# A nanobody against the strands and loops of a Triticinae LRR domain

A phenylalanine on one of the target's strands marks this site, lying among histidines and aliphatic side chains, with acidic loops nearby. The target is a disease resistance R13L4/SHOC-2-like LRR domain-containing protein from Triticinae, possibly just one domain of it.

Target sequence: EIEEDEEEFLSSICELGKAGLESLHIFVKEAADEYFERSWFPDPQCGLRELIIAGDSLSKVPTWVASLVNLEKLCISMDVINESDVEILRSLPSLRHLHIHVYEDDVESRAAMEKAMKEHPNRPTLVWYED

Starting nanobody: QVQLVESGGGLVQPGGSLRLSCAASGFTLRGYNVAWFRQAPGKEREGVSWLRASGGTTTYVDSVKDRFTISRHNANNTVYLQMNMLKPEDTAIYYCAAISVFDESREPSAFFYWGQGTQVTVSS

Here is the predicted structure of the unmutated complex.
Amino acid sequence: EIEEDEEEFLSSICELGKAGLESLHIFVKEAADEYFERSWFPDPQCGLRELIIAGDSLSKVPTWVASLVNLEKLCISMDVINESDVEILRSLPSLRHLHIHVYEDDVESRAAMEKAMKEHPNRPTLVWYED
Amino acid sequence: QVQLVESGGGLVQPGGSLRLSCAASGFTLRGYNVAWFRQAPGKEREGVSWLRASGGTTTYVDSVKDRFTISRHNANNTVYLQMNMLKPEDTAIYYCAAISVFDESREPSAFFYWGQGTQVTVSS
Repeated sequence: EIEEDEEEFLSSICELGKAGLESLHIFVKEAADEYFERSWFPDPQCGLRELIIAGDSLSKVPTWVASLVNLEKLCISMDVINESDVEILRSLPSLRHLHIHVYEDDVESRAAMEKAMKEHPNRPTLVWYED
Repeated sequence: QVQLVESGGGLVQPGGSLRLSCAASGFTLRGYNVAWFRQAPGKEREGVSWLRASGGTTTYVDSVKDRFTISRHNANNTVYLQMNMLKPEDTAIYYCAAISVFDESREPSAFFYWGQGTQVTVSS
């Protein structure tokens, strides 16, 4: 079942992070949004510092990303950016680098993200990848 | 189903031109860095040209510089390689490949999606 697969996947990421894995690349194919909608993460002490979610774009930032308290760099491909996405990324305490590839540009959402990163304690570097 | 399909290869005389096409299905190619690689008989696969999704920056190996042009046509979900002033040493199987927009690698081992290749033969 997808729910069991997602839980096992997230648990495996956490176990790898505890074993010293600092960087993870995930290559998303079409329709993978269902895999990334769970809000639960099994261990907040996951040591992952870099996460790259590439490939086809996501409709939203996966809520479990918010649990990656040691995450310093996030690269993610998005259809659009919503307010909930900004809130998740704003909440990442260790974030220092944010790279966003956006298919549908939205001036207000881009401005909101830029403001959030400037107000963030670490002032993460924000890089936009555009068509 | 994710797929890259090359076409446009063939036999051409020295000095001639060919245009290779790389059509993608199952994903939107505009969001990927795309490259052309080639492999001559008995040789290792080598890079020919690279096109970055963001900003559209193009790069070429020195031996094809000013003769080859890589371009993207978003309406067809296709990348092209225009090959002019072809020489016998350009004879090879040409492969199209795609990699994450976030990955700047130009090495074949980093590329995730690959086509099956199309033969280009330059002979008098």

Nothing was measured in the laboratory: every structure and outcome was computed. Numbering runs sequentially along each chain, without an antibody scheme. Each variant was compared with the template, the best design up to that point.

## CDR3 and the start of CDR1

The first variant was G26K+S100T+F102Y. The binder's Gly26 grazed target Glu30, Ser100 grazed target Phe27 and Ala54, and Phe102 nestled among target Ile52, Ala54, Cys75, Ile76, His99, His101 and Tyr129. Predicted affinity turned out far lower, with no reliable pose. A hydroxyl may be hard to bury in that largely nonpolar pocket, though the other swaps could have contributed.

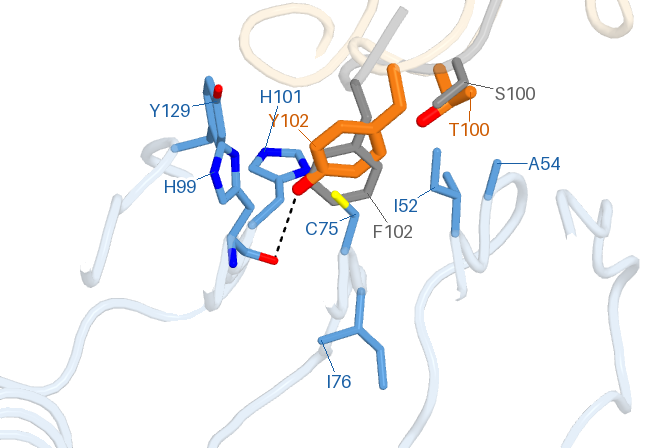
F102Y and S100T near target Ile52, Cys75 and Tyr129, with old side chains gray, new ones orange and target residues blue. Here and below, any dashes link polar atoms that lie close in one sampled model; the text goes by what most predictions agree on, which may be fewer bonds.

T28R+A53S changed a CDR1 threonine that brushed target Asp56 and Tyr103, and a CDR2 alanine that brushed target Glu130. The variant was predicted to bind more tightly and became the template. Arg28 formed salt bridges with target Asp56 and Asp79 and lay against Tyr103, while Ser53 remained peripheral. A long, positive side chain suits these acidic loops, making arginine the likelier contributor.

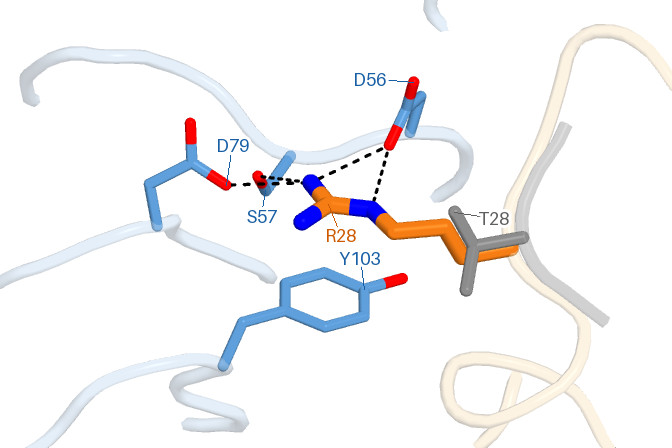
T28R beside target Asp56, Asp79 and Tyr103.

S100F+F112L replaced two CDR3 residues that both rested against target Phe27. Modelled affinity fell. Phe100 reached target His25, Phe27, Ile52 and Ala54, but Leu112 had no lasting contact. The extra nonpolar surface may not have repaid the loss at 112, or may itself have fitted poorly.

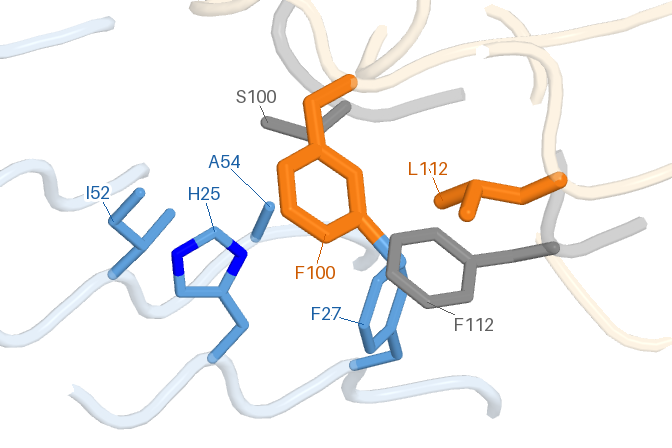
S100F and F112L near target His25, Phe27, Ile52 and Ala54.

In L29F+F112I, the binder's Leu29 had no persistent target contact, while Phe112 leaned on target Phe27. Predicted affinity was about unchanged, and the template stayed. Phe29 remained off the interface and Ile112 kept the contact, suggesting that 112 need not be aromatic. Elsewhere, binder Phe102 gained contact with target Ala54, and Arg28 lost its bridge to Asp56.

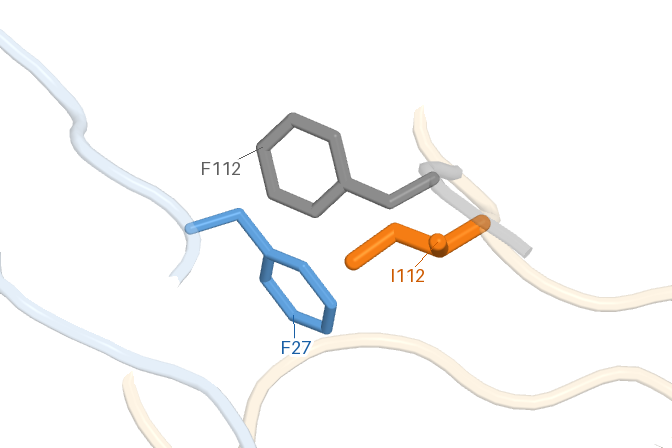
F112I against target Phe27.

S100D+A110G altered the serine beside target Phe27 and a CDR3 alanine with no stable contact. Binding was modelled as tighter, and both swaps were carried forward. Asp100 hydrogen-bonded to target His25 while touching Phe27 and Ala54, and binder Asn74 gained a hydrogen bond to target Asp131. A small carboxylate is a plausible partner for histidine, although Gly110, still out of contact, might have helped the loop settle.

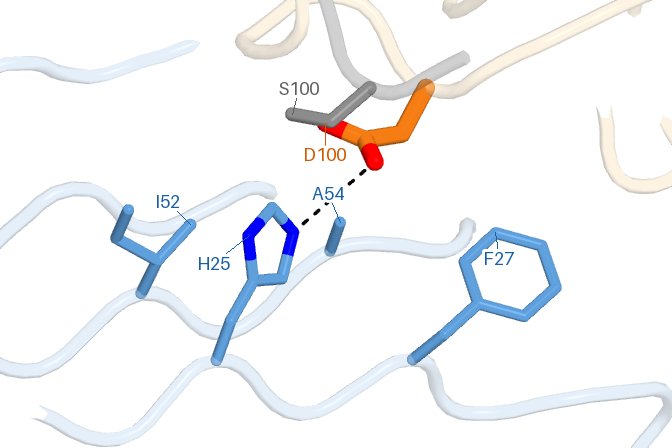
S100D among target His25, Phe27 and Ala54.

## The strand face and its neighbours

F102Y+D103I changed the binder's pocket phenylalanine, now also touching target Ser77, and an aspartate that skimmed target His25. Predicted affinity dropped steeply, and no dependable pose emerged. Tyrosine had now accompanied this result with different partners, strengthening the suspicion that its hydroxyl did not fit.

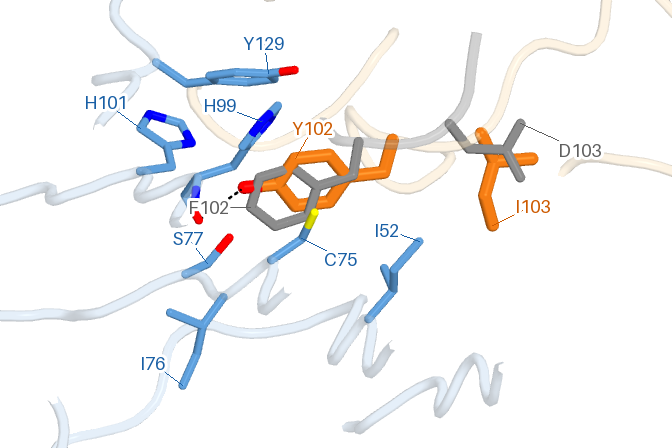
F102Y and D103I near target Ile52, Cys75, His99 and Tyr129.

R28K+G31Y+F102L came next. Binder Arg28 engaged target Asp56, Asp79 and Tyr103, Gly31 lightly touched target His101 and Tyr103, and Phe102 occupied the pocket. Computed affinity was far lower, and the complex could not be placed with confidence. Leucine lacks the flat ring, lysine offers fewer hydrogen bonds than arginine, and tyrosine adds bulk; any could have mattered.

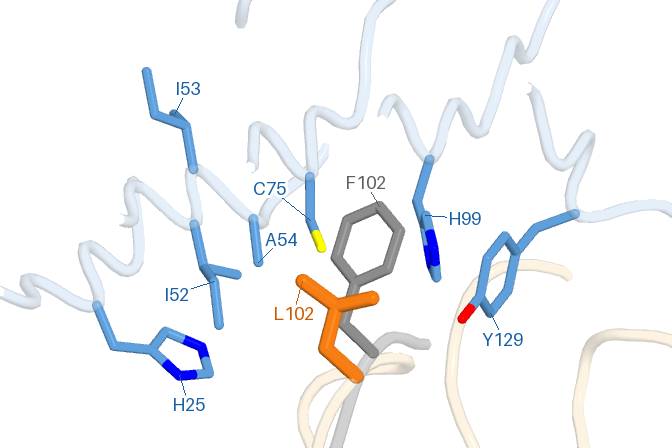
F102L near target Ile52, Cys75 and Tyr129, with the variant laid onto the earlier design's pose.

F27I+R30K+F102R altered the binder's own Phe27, which grazed target Asp56, along with Arg30 and the pocket residue. Arg30 had formed a salt bridge with target Asp131 and a hydrogen bond to the Tyr103 backbone. Binding was predicted to be far looser, without a trustworthy pose. Burying a charge at 102 would probably be costly, and lysine might not reproduce Arg30's network.

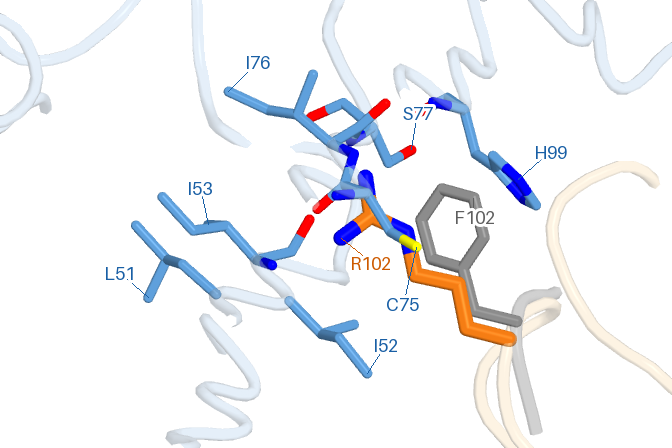
F102R near target Ile52, Cys75 and His99, with the variant superposed on the earlier design's pose.

G31S+D100T replaced the glycine near target His101 and Tyr103 and the aspartate bonded to target His25. Modelled affinity fell sharply. Ser31 gained hydrogen bonds to target Tyr103 and the Gly55 backbone, but Thr100 retained only Ala54. Both CDR1 arginines also suffered: Arg28 left Tyr103, and Arg30 lost its backbone bond and salt bridge. The new bonds apparently could not replace the established ones.

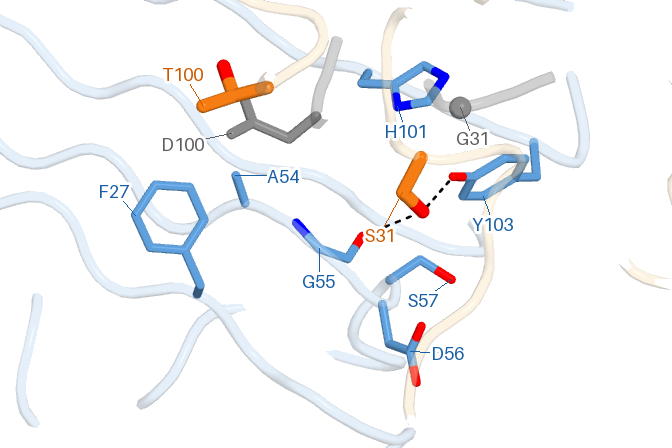
D100T and G31S near target Phe27, Ala54, Gly55 and Tyr103.

Y32F+F102G+Y113K changed three binder aromatics: Tyr32 against target Phe27, Phe102 in the pocket, and Tyr113 against target Phe27 and Lys29. Predicted affinity turned out much lower, with no credible pose. Glycine would leave the pocket empty, and Lys113 would bring a positive charge toward another lysine.

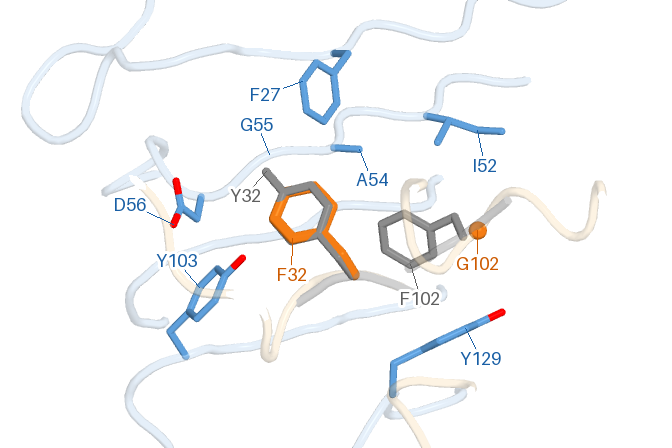
F102G and Y32F near target Phe27, Ile52 and Tyr129, with the variant laid onto the earlier design's pose.

L29F+I99A+F112I combined two binder positions lacking steady contacts with the one resting on target Phe27. This variant was predicted to bind more tightly and became the template. Ile112 kept its contact, Phe29 and Ala99 made none, and binder Asn74 lost its bond to target Asp131. These contacts did not explain the gain. Since L29F+F112I had been neutral, Ala99 may have helped indirectly, but the template had also changed in between.

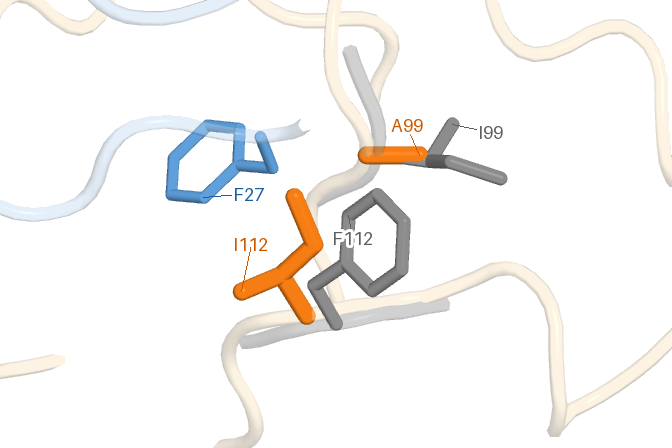
F112I and I99A, with target Phe27.

R30E+F102H changed the arginine linking target Tyr103 and Asp131, together with the pocket phenylalanine. Computed affinity plunged, and no convincing pose remained. Glutamate would face a like charge at Asp131, while histidine would bring a smaller, more polar ring to the pocket.

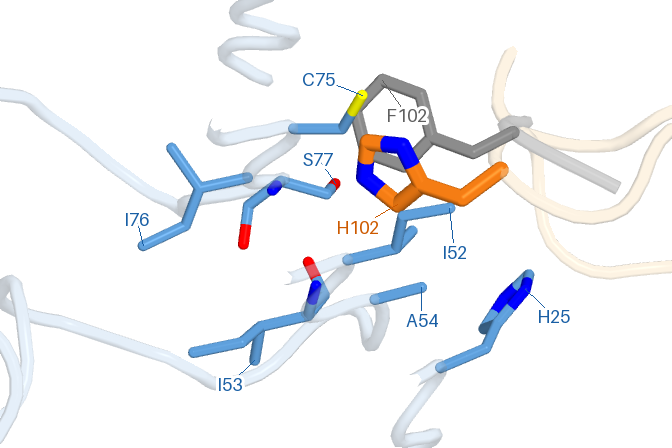
F102H near target Ile52, Cys75 and Ser77, with the variant superposed on the earlier design's pose.

## CDR1, CDR2 and the target's loops

In Y32W+S53V, binder Tyr32 had lain against target Phe27 and Asp56, and Ser53 had skimmed target Glu130 and Asp131. Predicted affinity came out lower. Trp32 touched Phe27 and Gly55 and hydrogen-bonded to Asp56, while Val53 stayed marginal. However, binder Ser54 lost its bond to the Glu130 backbone and Asp100 left Phe27, suggesting that the added bulk displaced neighbours.

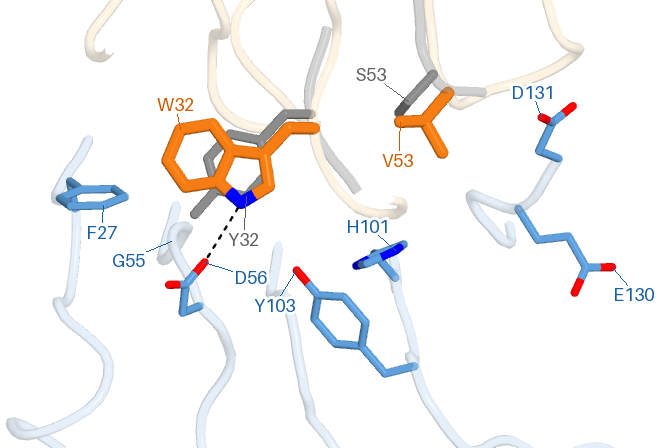
Y32W and S53V near target Phe27, Asp56, Glu130 and Asp131.

R28H+R30N removed both CDR1 arginines, which formed salt bridges with target Asp79 and Glu104 from position 28 and with Asp131 from position 30. Binding was modelled as far looser. His28 held no lasting contact, and Asn30 only brushed target His101, Tyr103 and Asp131. The replacements probably lacked both the reach and the charge for these loops.

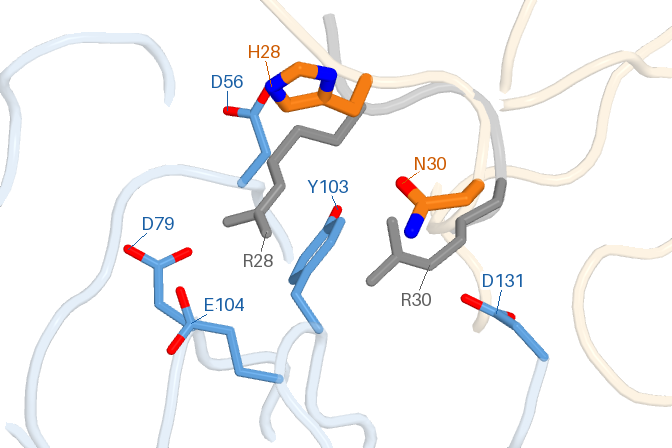
R28H and R30N near target Asp79, Tyr103, Glu104 and Asp131.

S54V+F102I altered the pocket residue and a CDR2 serine that touched target Tyr129 and bonded to the Glu130 backbone. Predicted affinity fell steeply, leaving no reliable pose. Valine has no hydroxyl to offer, and branched isoleucine may fill a ring-shaped space poorly despite being hydrophobic.

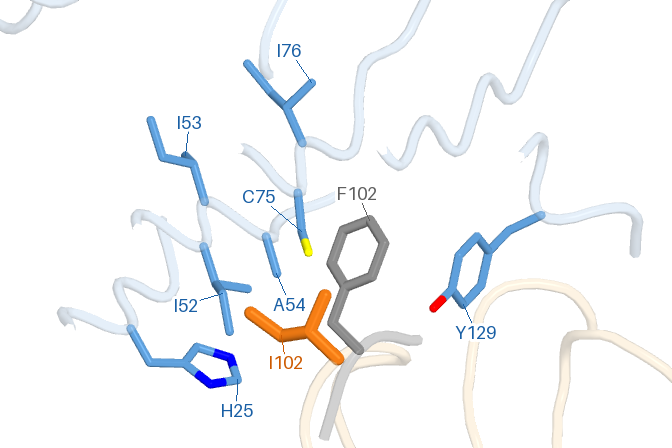
F102I near target Ile52, Cys75 and Tyr129, with the variant laid onto the earlier design's pose.

R28N+Y32F replaced the arginine bridging target Asp79 and Glu104 and the tyrosine beside target Phe27 and Asp56. Computed affinity turned out lower. Asn28 touched and hydrogen-bonded to target Asp56 and Tyr103, and Phe32 kept both of tyrosine's partners. The missing salt bridges were the likelier cause, with the remaining contacts perhaps limiting the damage.

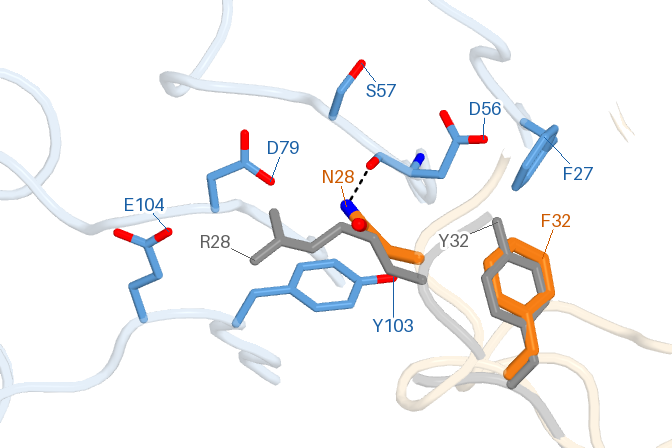
R28N and Y32F near target Phe27, Asp56, Asp79 and Glu104.

R28E+R30K again changed the two arginines that engaged the target's acidic loops. Binding was predicted to be much weaker. Glu28 hydrogen-bonded to target Ser57 but sat near the like charge of Asp56, and Lys30 kept only contact with Tyr103. The salt bridges of both positions were gone, so lysine's charge alone did not appear sufficient here.

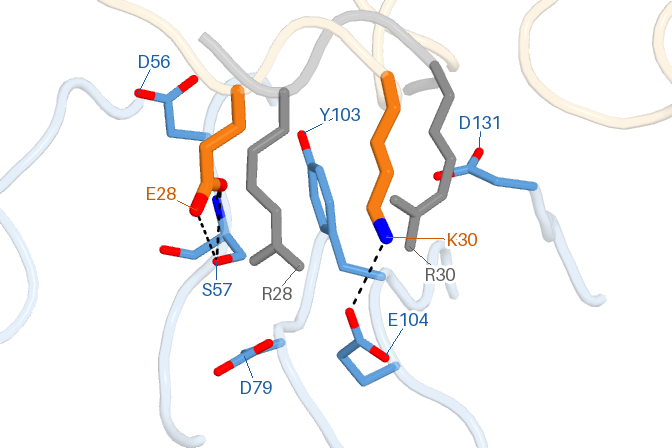
R28E and R30K near target Asp56, Ser57, Tyr103 and Asp131.

S53R+D100P changed the serine at the edge of target Glu130 and Asp131 and the aspartate touching target His25, Phe27 and Ala54. Modelled affinity fell sharply. Arg53 gained a salt bridge with Asp131, but binder Ser54 lost its backbone partner at Glu130, and Pro100 touched only Phe27. Proline could not supply the His25 bond and may also have distorted CDR3.

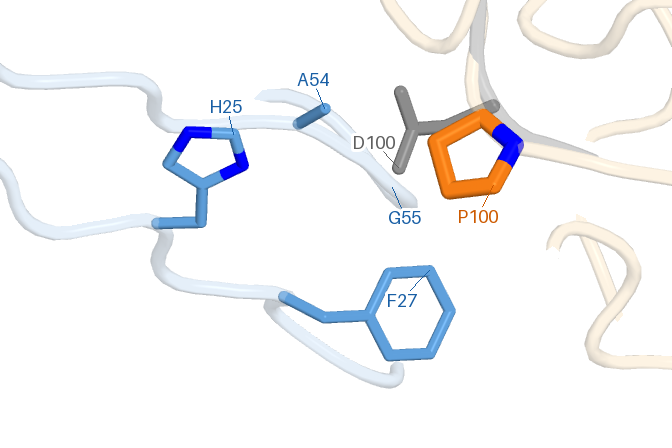
D100P near target His25, Phe27 and Ala54.

## What the target wants from a binder

The best design carried T28R+L29F+A53S+I99A+S100D+A110G+F112I. It had a confidently modelled interface and was predicted to bind far better than the starting nanobody.

Final sequence: QVQLVESGGGLVQPGGSLRLSCAASGFRFRGYNVAWFRQAPGKEREGVSWLRSSGGTTTYVDSVKDRFTISRHNANNTVYLQMNMLKPEDTAIYYCAAADVFDESREPSGFIYWGQGTQVTVSS

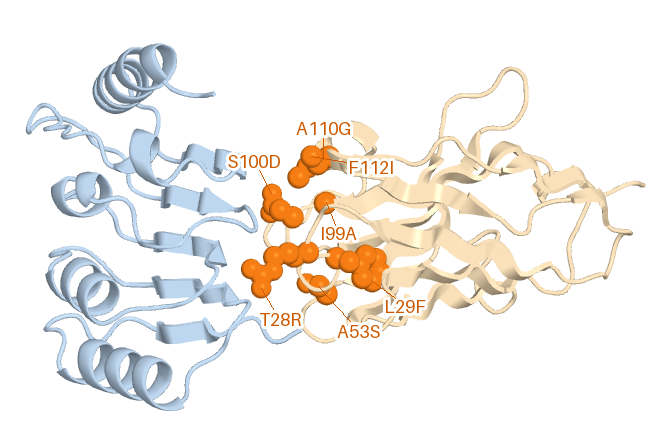
The final complex, with the target pale blue, the binder pale orange and side chains that differ from the start as orange spheres.

The predictions favored phenylalanine at binder position 102, filling the pocket formed by target Ile52, Cys75, Ile76, Ser77, His99 and Tyr129. Every variant that replaced it lost a dependable pose, although each also carried other swaps. Beside it, they favored Asp100 bonding to target His25, with Val101 against target His101 and Tyr129. Target Phe27 was well served by binder Tyr32 and by isoleucine or phenylalanine at 112.

At the acidic rim, the predictions favored two arginines: binder Arg28 for target Asp79 and Glu104, and Arg30 for target Asp131, both lying against Tyr103. Binder Ser54 secured the target's Glu130 backbone. The modelled results argued against replacing Phe102, shortening or reversing the charge of either arginine, and adding bulk at 31, 32 or 53, where new contacts could come at the expense of existing ones.